Side-chain substitutions in a nanobody designed against a bacteriocin immunity protein

The target is a bacteriocin immunity protein, or possibly one domain of it: MEKKLINEIITDLTDELSKDKDFDEDALSSKVKNAVREIRRDRNYPVSYGEEQIMNDLNNYYSNIRELALYDYNQIGAEGQLAHSENGTSRTWKNRIDCKDGVVAFCR

The starting binder is a nanobody (VHH) of 116 residues: QLQLVESGGGLVQAGGSLRLSCTASGSTNSMGWFRQGPGKEREFVAVISWSSGRTYYVDSVKGRFTISRDNAKNTLYLQMNSLKSEDTAVYYCAAAIRRSYELDYWGKGTRVTVSS

Backbone model:
């Protein structure tokens, strides 16, 4: 179940990114796995939820996971710069938190 | 301190409909509905997002429940159709006042009982 969601998102993003000469599928795979784990953590599922319930719910957050993974993938290398100007078409004009729009925790 | 007041709960026969309301005492960001059935943990039902108005639902209510809001009235709604006995619960309104995955403000709940 988790592998299926991860693989669907990797395939989706690879279709978008594979023509870039610097495309790094291993890095993308890592960011997708991390995005799934982060959103799963943020949802704070009850301990009574089984893995199947959790994965079915996470499928509803496909877009959030995809966007978060893509955001983090595109930040590779930017962390090594003091500052740089982004072109208007490739700019990071949305904040990372916006990738998680609509992701809310179960009650605390 | 933000206050949330739910209303609209009651007794309804299976197959029936109810509309829940939640009035906020001030401006909110993301708002959602949660429920707690007898002997169960509180579970997520639906949320309307802080930036896009995007809605998310738990699978068991998709196609039957609709979340919406009226910003002029600071009011969140949950339209519940085709109710089942499994929907019997106390329904809680929850909100954040900032962009956050944590909903820090909670109402006292409104009881929904679905009789078969």
């Amino acid at each position: 179940m988790e592998k299926k969601l991860i693989n669907e998102i990797i395939t989706d993003l690879t279709d978008e990114l594979s023509k870039d000469k610097d495309f790094d599928e291993d890095a993308l795979s890592s960011k997708v796995k991390n995005a799934v784990r982060e959103i799963r953590r943020d949802r704070n599922y009850p301990v009574s939820y089984g893995e199947e319930q959790i994965m079915n719910d996470l499928n509803n957050y496909y877009s959030n996971i995809r966007e978060l993974a893509l955001y983090d993938y595109n930040q590779i290398g930017a962390e090594g710069q003091l500052a740089h100007s982004e072109n208007g078409t490739s700019r990071t004009w949305k904040n990372r938190i916006d990738c998680k729009d609509g992701v809310v925790a179960f009650c605390r | 301190q933000l206050q949330l007041v739910e209303s609209g709960g009651g007794l309804v026969q299976a197959g029936g409909s109810l509309r829940l309301s939640c009035t906020a005492s001030g401006s909110t960001n993301s708002m959602g509905w949660f429920r707690q059935g007898p002997g169960k943990e509180r579970e997520f039902v639906a949320v309307i997002s802080w930036s896009s108005g995007r809605t998310y639902y738990v699978d068991s209510v998709k196609g039957r429940f609709t979340i919406s809001r009226d910003n002029a009235k600071n009011t969140l709604y949950l339209q519940m159709n085709s109710l089942k006995s499994e929907d019997t619960a106390v329904y809680y309104c929850a909100a954040a006042i900032r962009r956050s995955y944590e909903l820090d403000y909670w109402g006292k709940g409104t009881r929904v009982t679905v009789s078969s």

The site combines helical residues of the target, including Asn60, Tyr61, Asn64 and Asp98, with its C-terminal loop, where acidic Asp101 precedes hydrophobic Val104 and Phe106. In the starting model, binder Ser49, Ser51, Ser52 and Tyr56 hydrogen-bond to target Asp101, while binder Phe44, Val47 and Leu103 gather around target Val104. Residues are numbered sequentially along each chain, without an antibody numbering scheme. Every structure, gain, loss and neutral effect described here is a computational estimate, not a measurement. Each design is made from the best one so far, called the parent, and compared with it.

1. R54L+L103D is predicted to be strongly deleterious. In the parent, binder Arg54 only grazes target Asn64 and Asp101, whereas binder Leu103 rests against target Val104. The variant has no reliable pose. A carboxylate beside valine is a plausible cause, since burying a charge is costly, but the two substitutions are not separated.

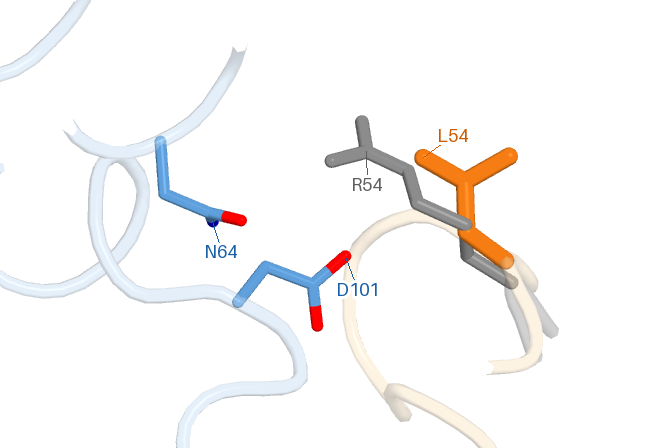
R54L overlaid on the parent's pose, with the old side chain in gray, the new one in orange, and target Asn64 and Asp101 in blue. Dashes in these pictures mark polar contacts in a single prediction; a bond that most other predictions lack is treated as absent in the text.

2. S30L+R54K makes the nanobody more likely to bind, by the model, and becomes the parent. Leu30 lies at the edge of target Asp101, Gly102 and Val104, where serine approached only Val104. Lys54 keeps the positive charge and brushes target Ser63. The clearer changes lie elsewhere: binder Phe34 moves from target Phe106 to Arg108, binder Arg42 pairs its backbone with that of Arg108, and binder Glu43 meets Phe106. Binder Tyr101 releases target Asp42 and Ala105. The gain may reflect this reseating of the target's tail.

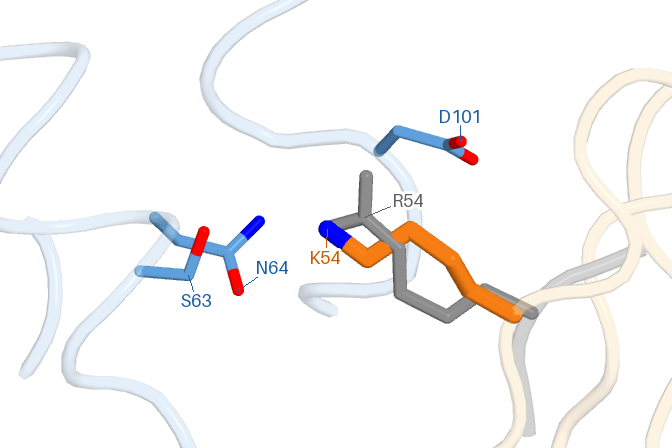
R54K beside target Ser63, Asn64 and Asp101.

3. L30N+S52T is predicted to be harmful. Asn30 stays as loosely placed as leucine, and Thr52 turns a marginal contact with target Asp101 into a hydrogen bond. Binder Tyr101 regains its earlier partners, but the new contacts with target Phe106 and Arg108 disappear. The added bonds apparently do not make up for a looser hold on the tail.

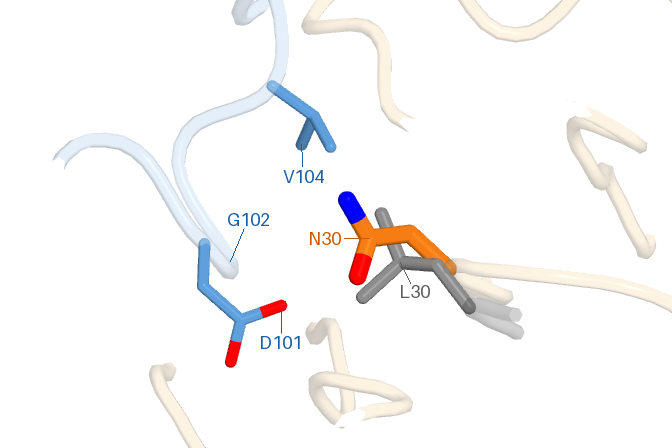
L30N beside target Asp101, Gly102 and Val104.

4. T28A+Y101N is predicted to be beneficial, and both substitutions are carried forward. The binder's Tyr101 ring lay against target Ile97 and Asp101; the smaller amide of asparagine instead hydrogen-bonds to the backbone of target Lys100 and Val103. Binder Leu30 settles onto target Gly102 and Val104, and binder Tyr56 onto target Asn64. Position 28 has no stable contact before or after, although an indirect contribution remains possible.

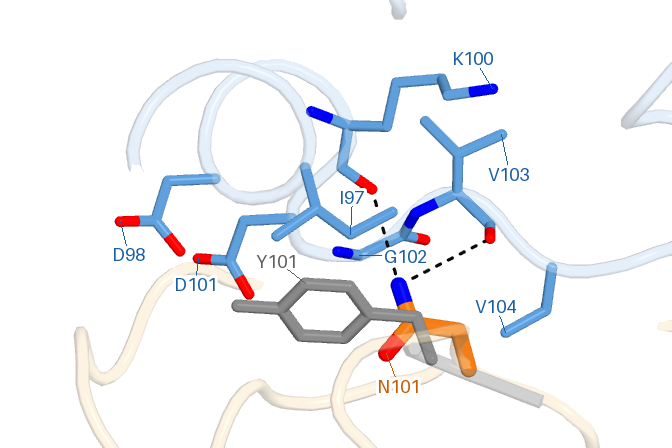
Y101N with target Ile97, Lys100, Asp101 and Val103.

5. T55K+N101Y is predicted to be neutral, so the parent stands. Neither threonine nor lysine at 55 engages the target. Tyr101 exchanges asparagine's hydrogen bonds for packing against target Ile97 and Lys100, and the packing just gained by binder Leu30 and Tyr56 is lost. Binder Asp59 also nears the like charge of target Asp57. Gains and losses seem to cancel.

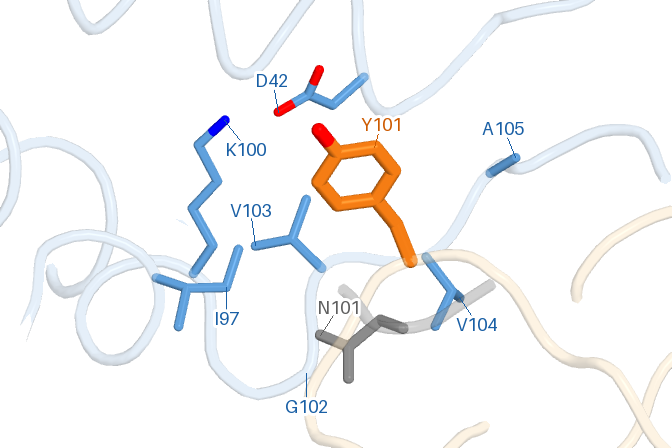
N101Y with target Ile97, Lys100 and Val103.

6. With K54S+N101V, the nanobody is less likely to bind, by the model. Position 54 remains peripheral. Val101 contacts target Asp42 and Val103 and forms a main-chain bond with target Ala105, but its side chain cannot replace asparagine's hydrogen bonds. That loss may explain the result, as may the removal of a positive charge near an acidic part of the target.

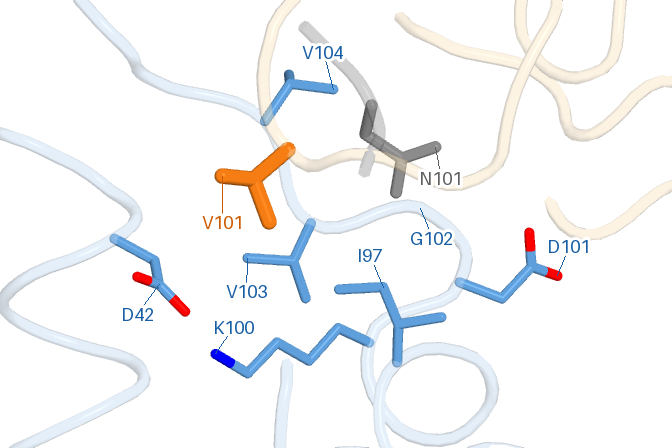
N101V with target Asp42, Lys100 and Val103.

7. R98P+N101Y is predicted to be helpful and gives the next parent. In place of asparagine's bonds to the target backbone, Tyr101 now lies across target Ile97, Asp98 and Asp101 and hydrogen-bonds to Asp98. Binder Lys54 gains a bond to target Ser63. Against this, binder Ser52 loses its bond to target Asp101, binder Leu30 and Tyr56 lose some packing, and binder Asp59 approaches target Asp57. Position 98 of the binder makes no lasting contact as either residue. Because N101Y gives no net gain alongside T55K, proline may help by restricting the loop to a shape that suits the tyrosine.

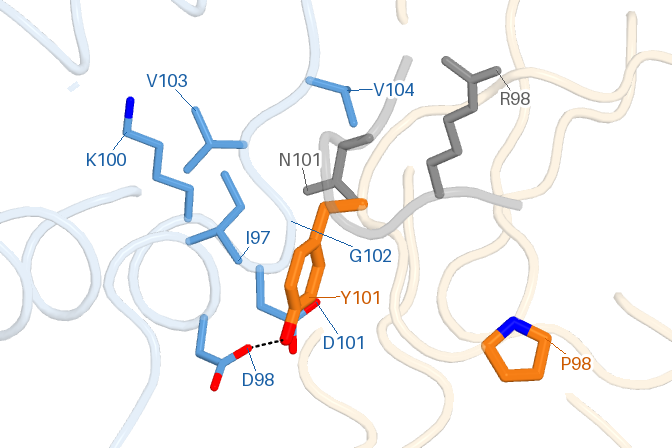
R98P+N101Y with target Ile97, Asp98, Lys100, Asp101 and Val103.

8. S51F+Y101S leaves the design much less likely to bind, by the model. Phe51 loses even serine's slight contact with target Asp101. Ser101 only skims target Ile97, Val103 and Val104, giving up both the ring's packing and the bond to target Asp98. Binder Phe34 and Arg42 also lose contacts with target Arg108. Serine has a hydroxyl but probably lacks the reach to stand in for tyrosine.

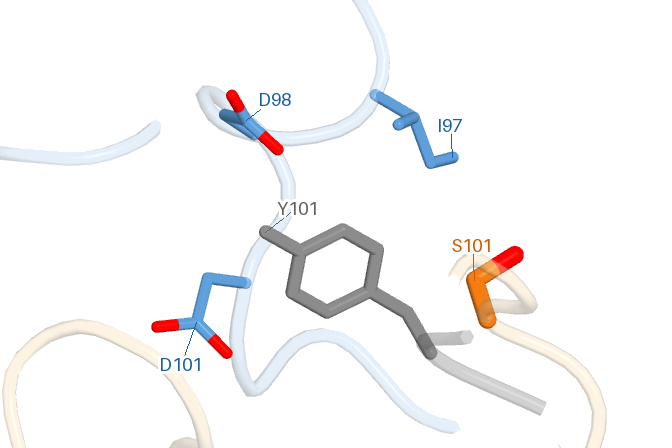
Y101S beside target Ile97, Asp98 and Asp101.

9. S52T+L103I is predicted to be deleterious. Thr52 gains a hydrogen bond to target Asp101, and Ile103 keeps leucine's contact with target Val104 and its backbone bond to target Arg108. Only the bond from binder Lys54 to target Ser63 is lost, so the contacts explain little. Both new residues branch at the beta carbon, which may strain the local fit.

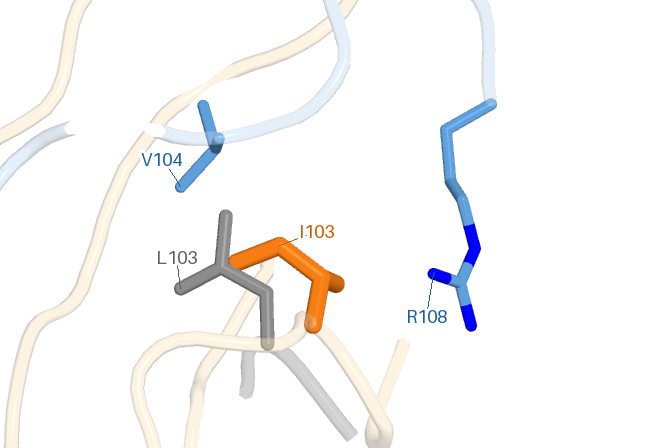
L103I beside target Val104 and Arg108.

10. S49Y+Y101R is predicted to be very harmful, and the binder cannot be placed with confidence. In the parent, Ser49 hydrogen-bonds to target Asp101 and Tyr101 to target Asp98. Arginine might seem suited to these acids, but it sacrifices the aromatic ring, while tyrosine at 49 may be too large for serine's space. Either could be responsible.

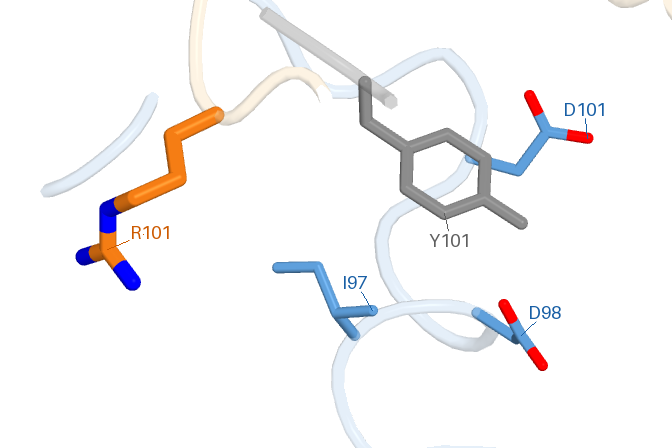
Y101R overlaid on the parent's pose, with target Ile97, Asp98 and Asp101.

11. The Y101F+L103V design is far less likely to bind, by the model, and has no dependable pose. Phenylalanine lacks the hydroxyl that can bond to target Asp98, and valine offers less reach toward target Val104. Both changes are chemically conservative, which suggests that at least one of these positions needs a close fit.

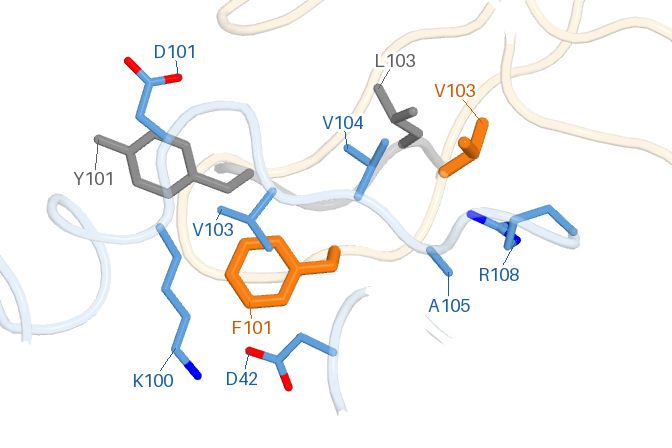
Y101F+L103V overlaid on the parent's pose, with target Asp101, Val104 and Arg108.

12. W50L+Y101P is predicted to be harmful. Neither the parent's Trp50 nor its replacement holds a steady contact. Pro101 loses all of tyrosine's interactions with target Ile97, Asp98 and Asp101, which is the likelier cause. Binder Ser52 recovers its bond to target Asp101, evidently without compensating.

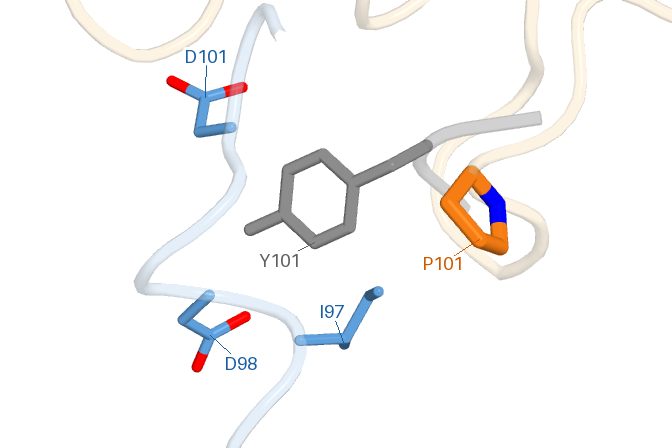
Y101P beside target Ile97, Asp98 and Asp101.

13. For Y101H+L103D, the predicted effect is severely deleterious. No trustworthy pose emerges, so the explanation rests on the parent's contacts. Histidine may be too short to reproduce tyrosine's bond to target Asp98, and aspartate again puts a charge where leucine covered target Val104.

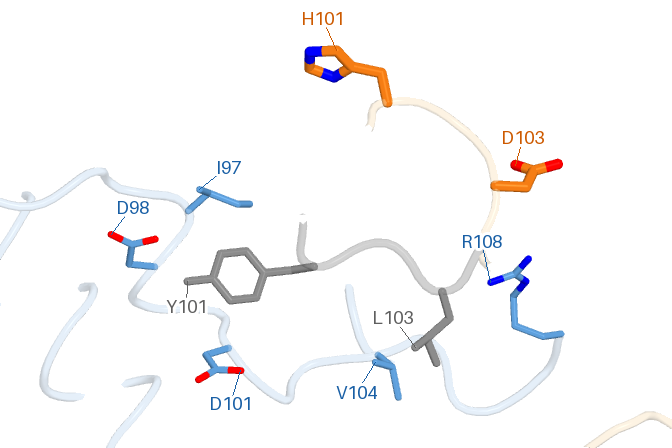
Y101H+L103D overlaid on the parent's pose, with target Ile97, Asp98, Asp101, Val104 and Arg108.

14. Y101L+L103K makes binding much less likely, by the model, and leaves the pose uncertain. Leucine at 101 offers hydrophobic surface but no side-chain donor for target Asp98. Lysine at 103 brings a positive charge toward target Val104. Together with the aspartate variants, this suggests that the patch disfavors charge of either sign.

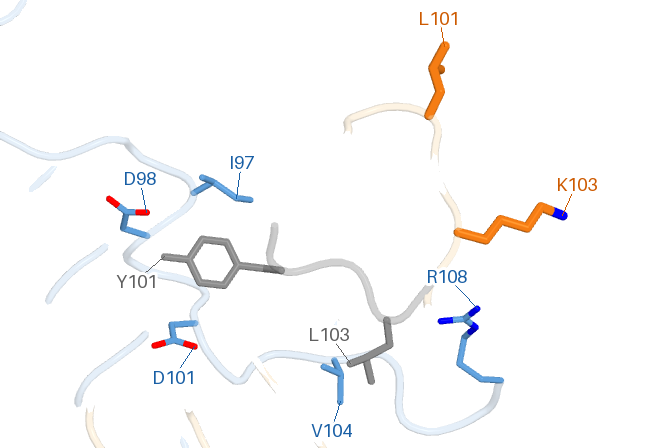
Y101L+L103K overlaid on the parent's pose, with target Ile97, Asp98, Asp101, Val104 and Arg108.

15. L30N+L103D is predicted to be highly deleterious, again without a reliable pose. Polar groups replace the leucines that met target Gly102 and Val104. L103D has now fared very poorly with three different partners, whereas L30N accompanies a smaller loss in design 3, so the aspartate is probably the main cause.

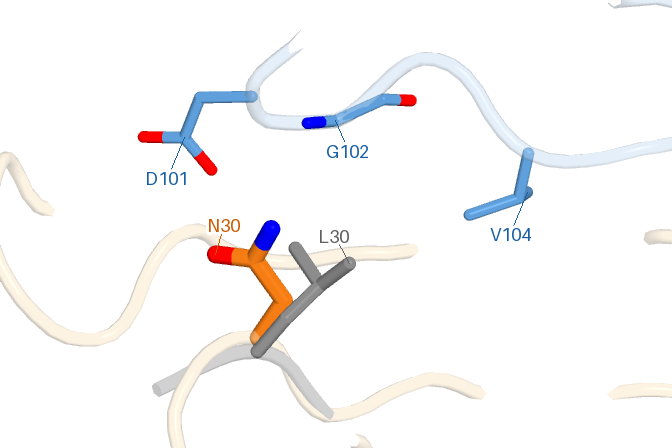
L30N overlaid on the parent's pose, with target Asp101, Gly102 and Val104.

16. Y101S+L103I is predicted to be harmful. Ser101 leaves tyrosine's site to touch target Val104 and pair with the backbone of target Ala105. Ile103 scarcely reaches Val104 and loses the bond to target Arg108, which binder Phe34 also releases. Gains elsewhere, including a salt bridge from binder Arg99 to target Asp98, appear insufficient to replace these contacts.

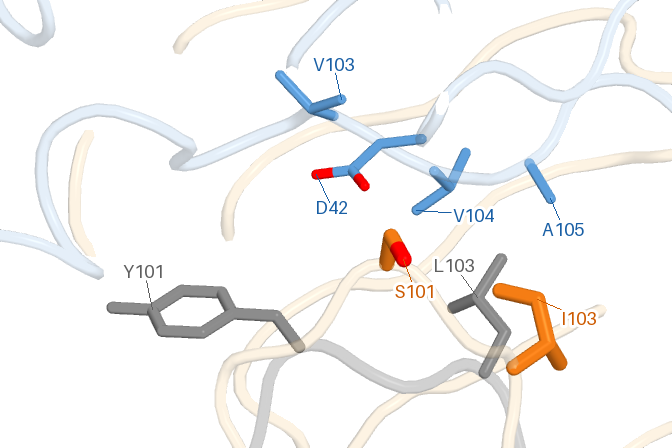
Y101S+L103I with the parent overlaid on the new pose, beside target Asp42, Val103, Val104 and Ala105.

The best design overall is design 7, which carries T28A+S30L+R54K+R98P, with position 101 back at its original tyrosine. By the model it is far more likely to bind than the starting nanobody, although its interface is predicted with only moderate confidence. Its sequence is: QLQLVESGGGLVQAGGSLRLSCTASGSANLMGWFRQGPGKEREFVAVISWSSGKTYYVDSVKGRFTISRDNAKNTLYLQMNSLKSEDTAVYYCAAAIPRSYELDYWGKGTRVTVSS

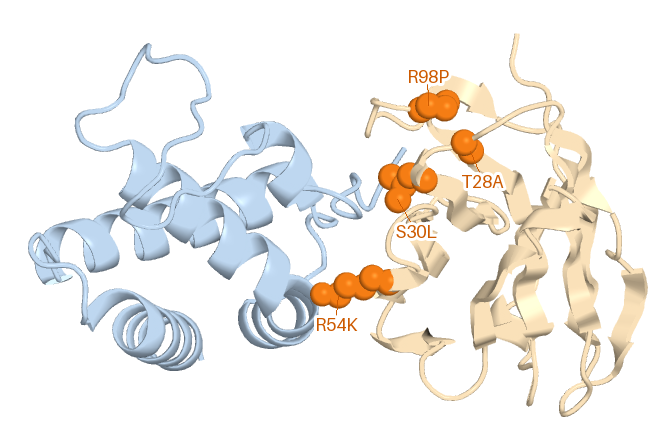
The final complex, with the target in pale blue, the binder in pale orange and the side chains that differ from the start as orange spheres.

The predictions favor a binder that covers the hydrophobic part of the target's C-terminal loop and holds its backbone. Binder Phe44 and Leu103 cover target Val104, binder Glu43, Phe44 and Val58 meet target Phe106, and binder Phe34 and Trp106 lie against target Arg108. Main-chain bonds from binder Arg42, Phe44 and Leu103 secure this stretch. On the polar side, binder Ser49 bonds to target Asp101, Tyr56 to target Asn64, Lys54 to target Ser63, and Asp59 and Lys62 to target Asn60.

Among the binder positions varied, the predictions favor leucine at 103, leucine at 30 paired with lysine at 54, and, alongside Pro98, tyrosine at 101, whose ring and hydroxyl suit target Ile97 and Asp98. They disfavor charged or beta-branched residues at 103, replacement of Tyr101 once Pro98 is present, threonine at 52, and possibly bulky rings at 49 and 51. Since every substitution is tested in a pair, these preferences are inferences, and avoiding charge at 103 is the best supported.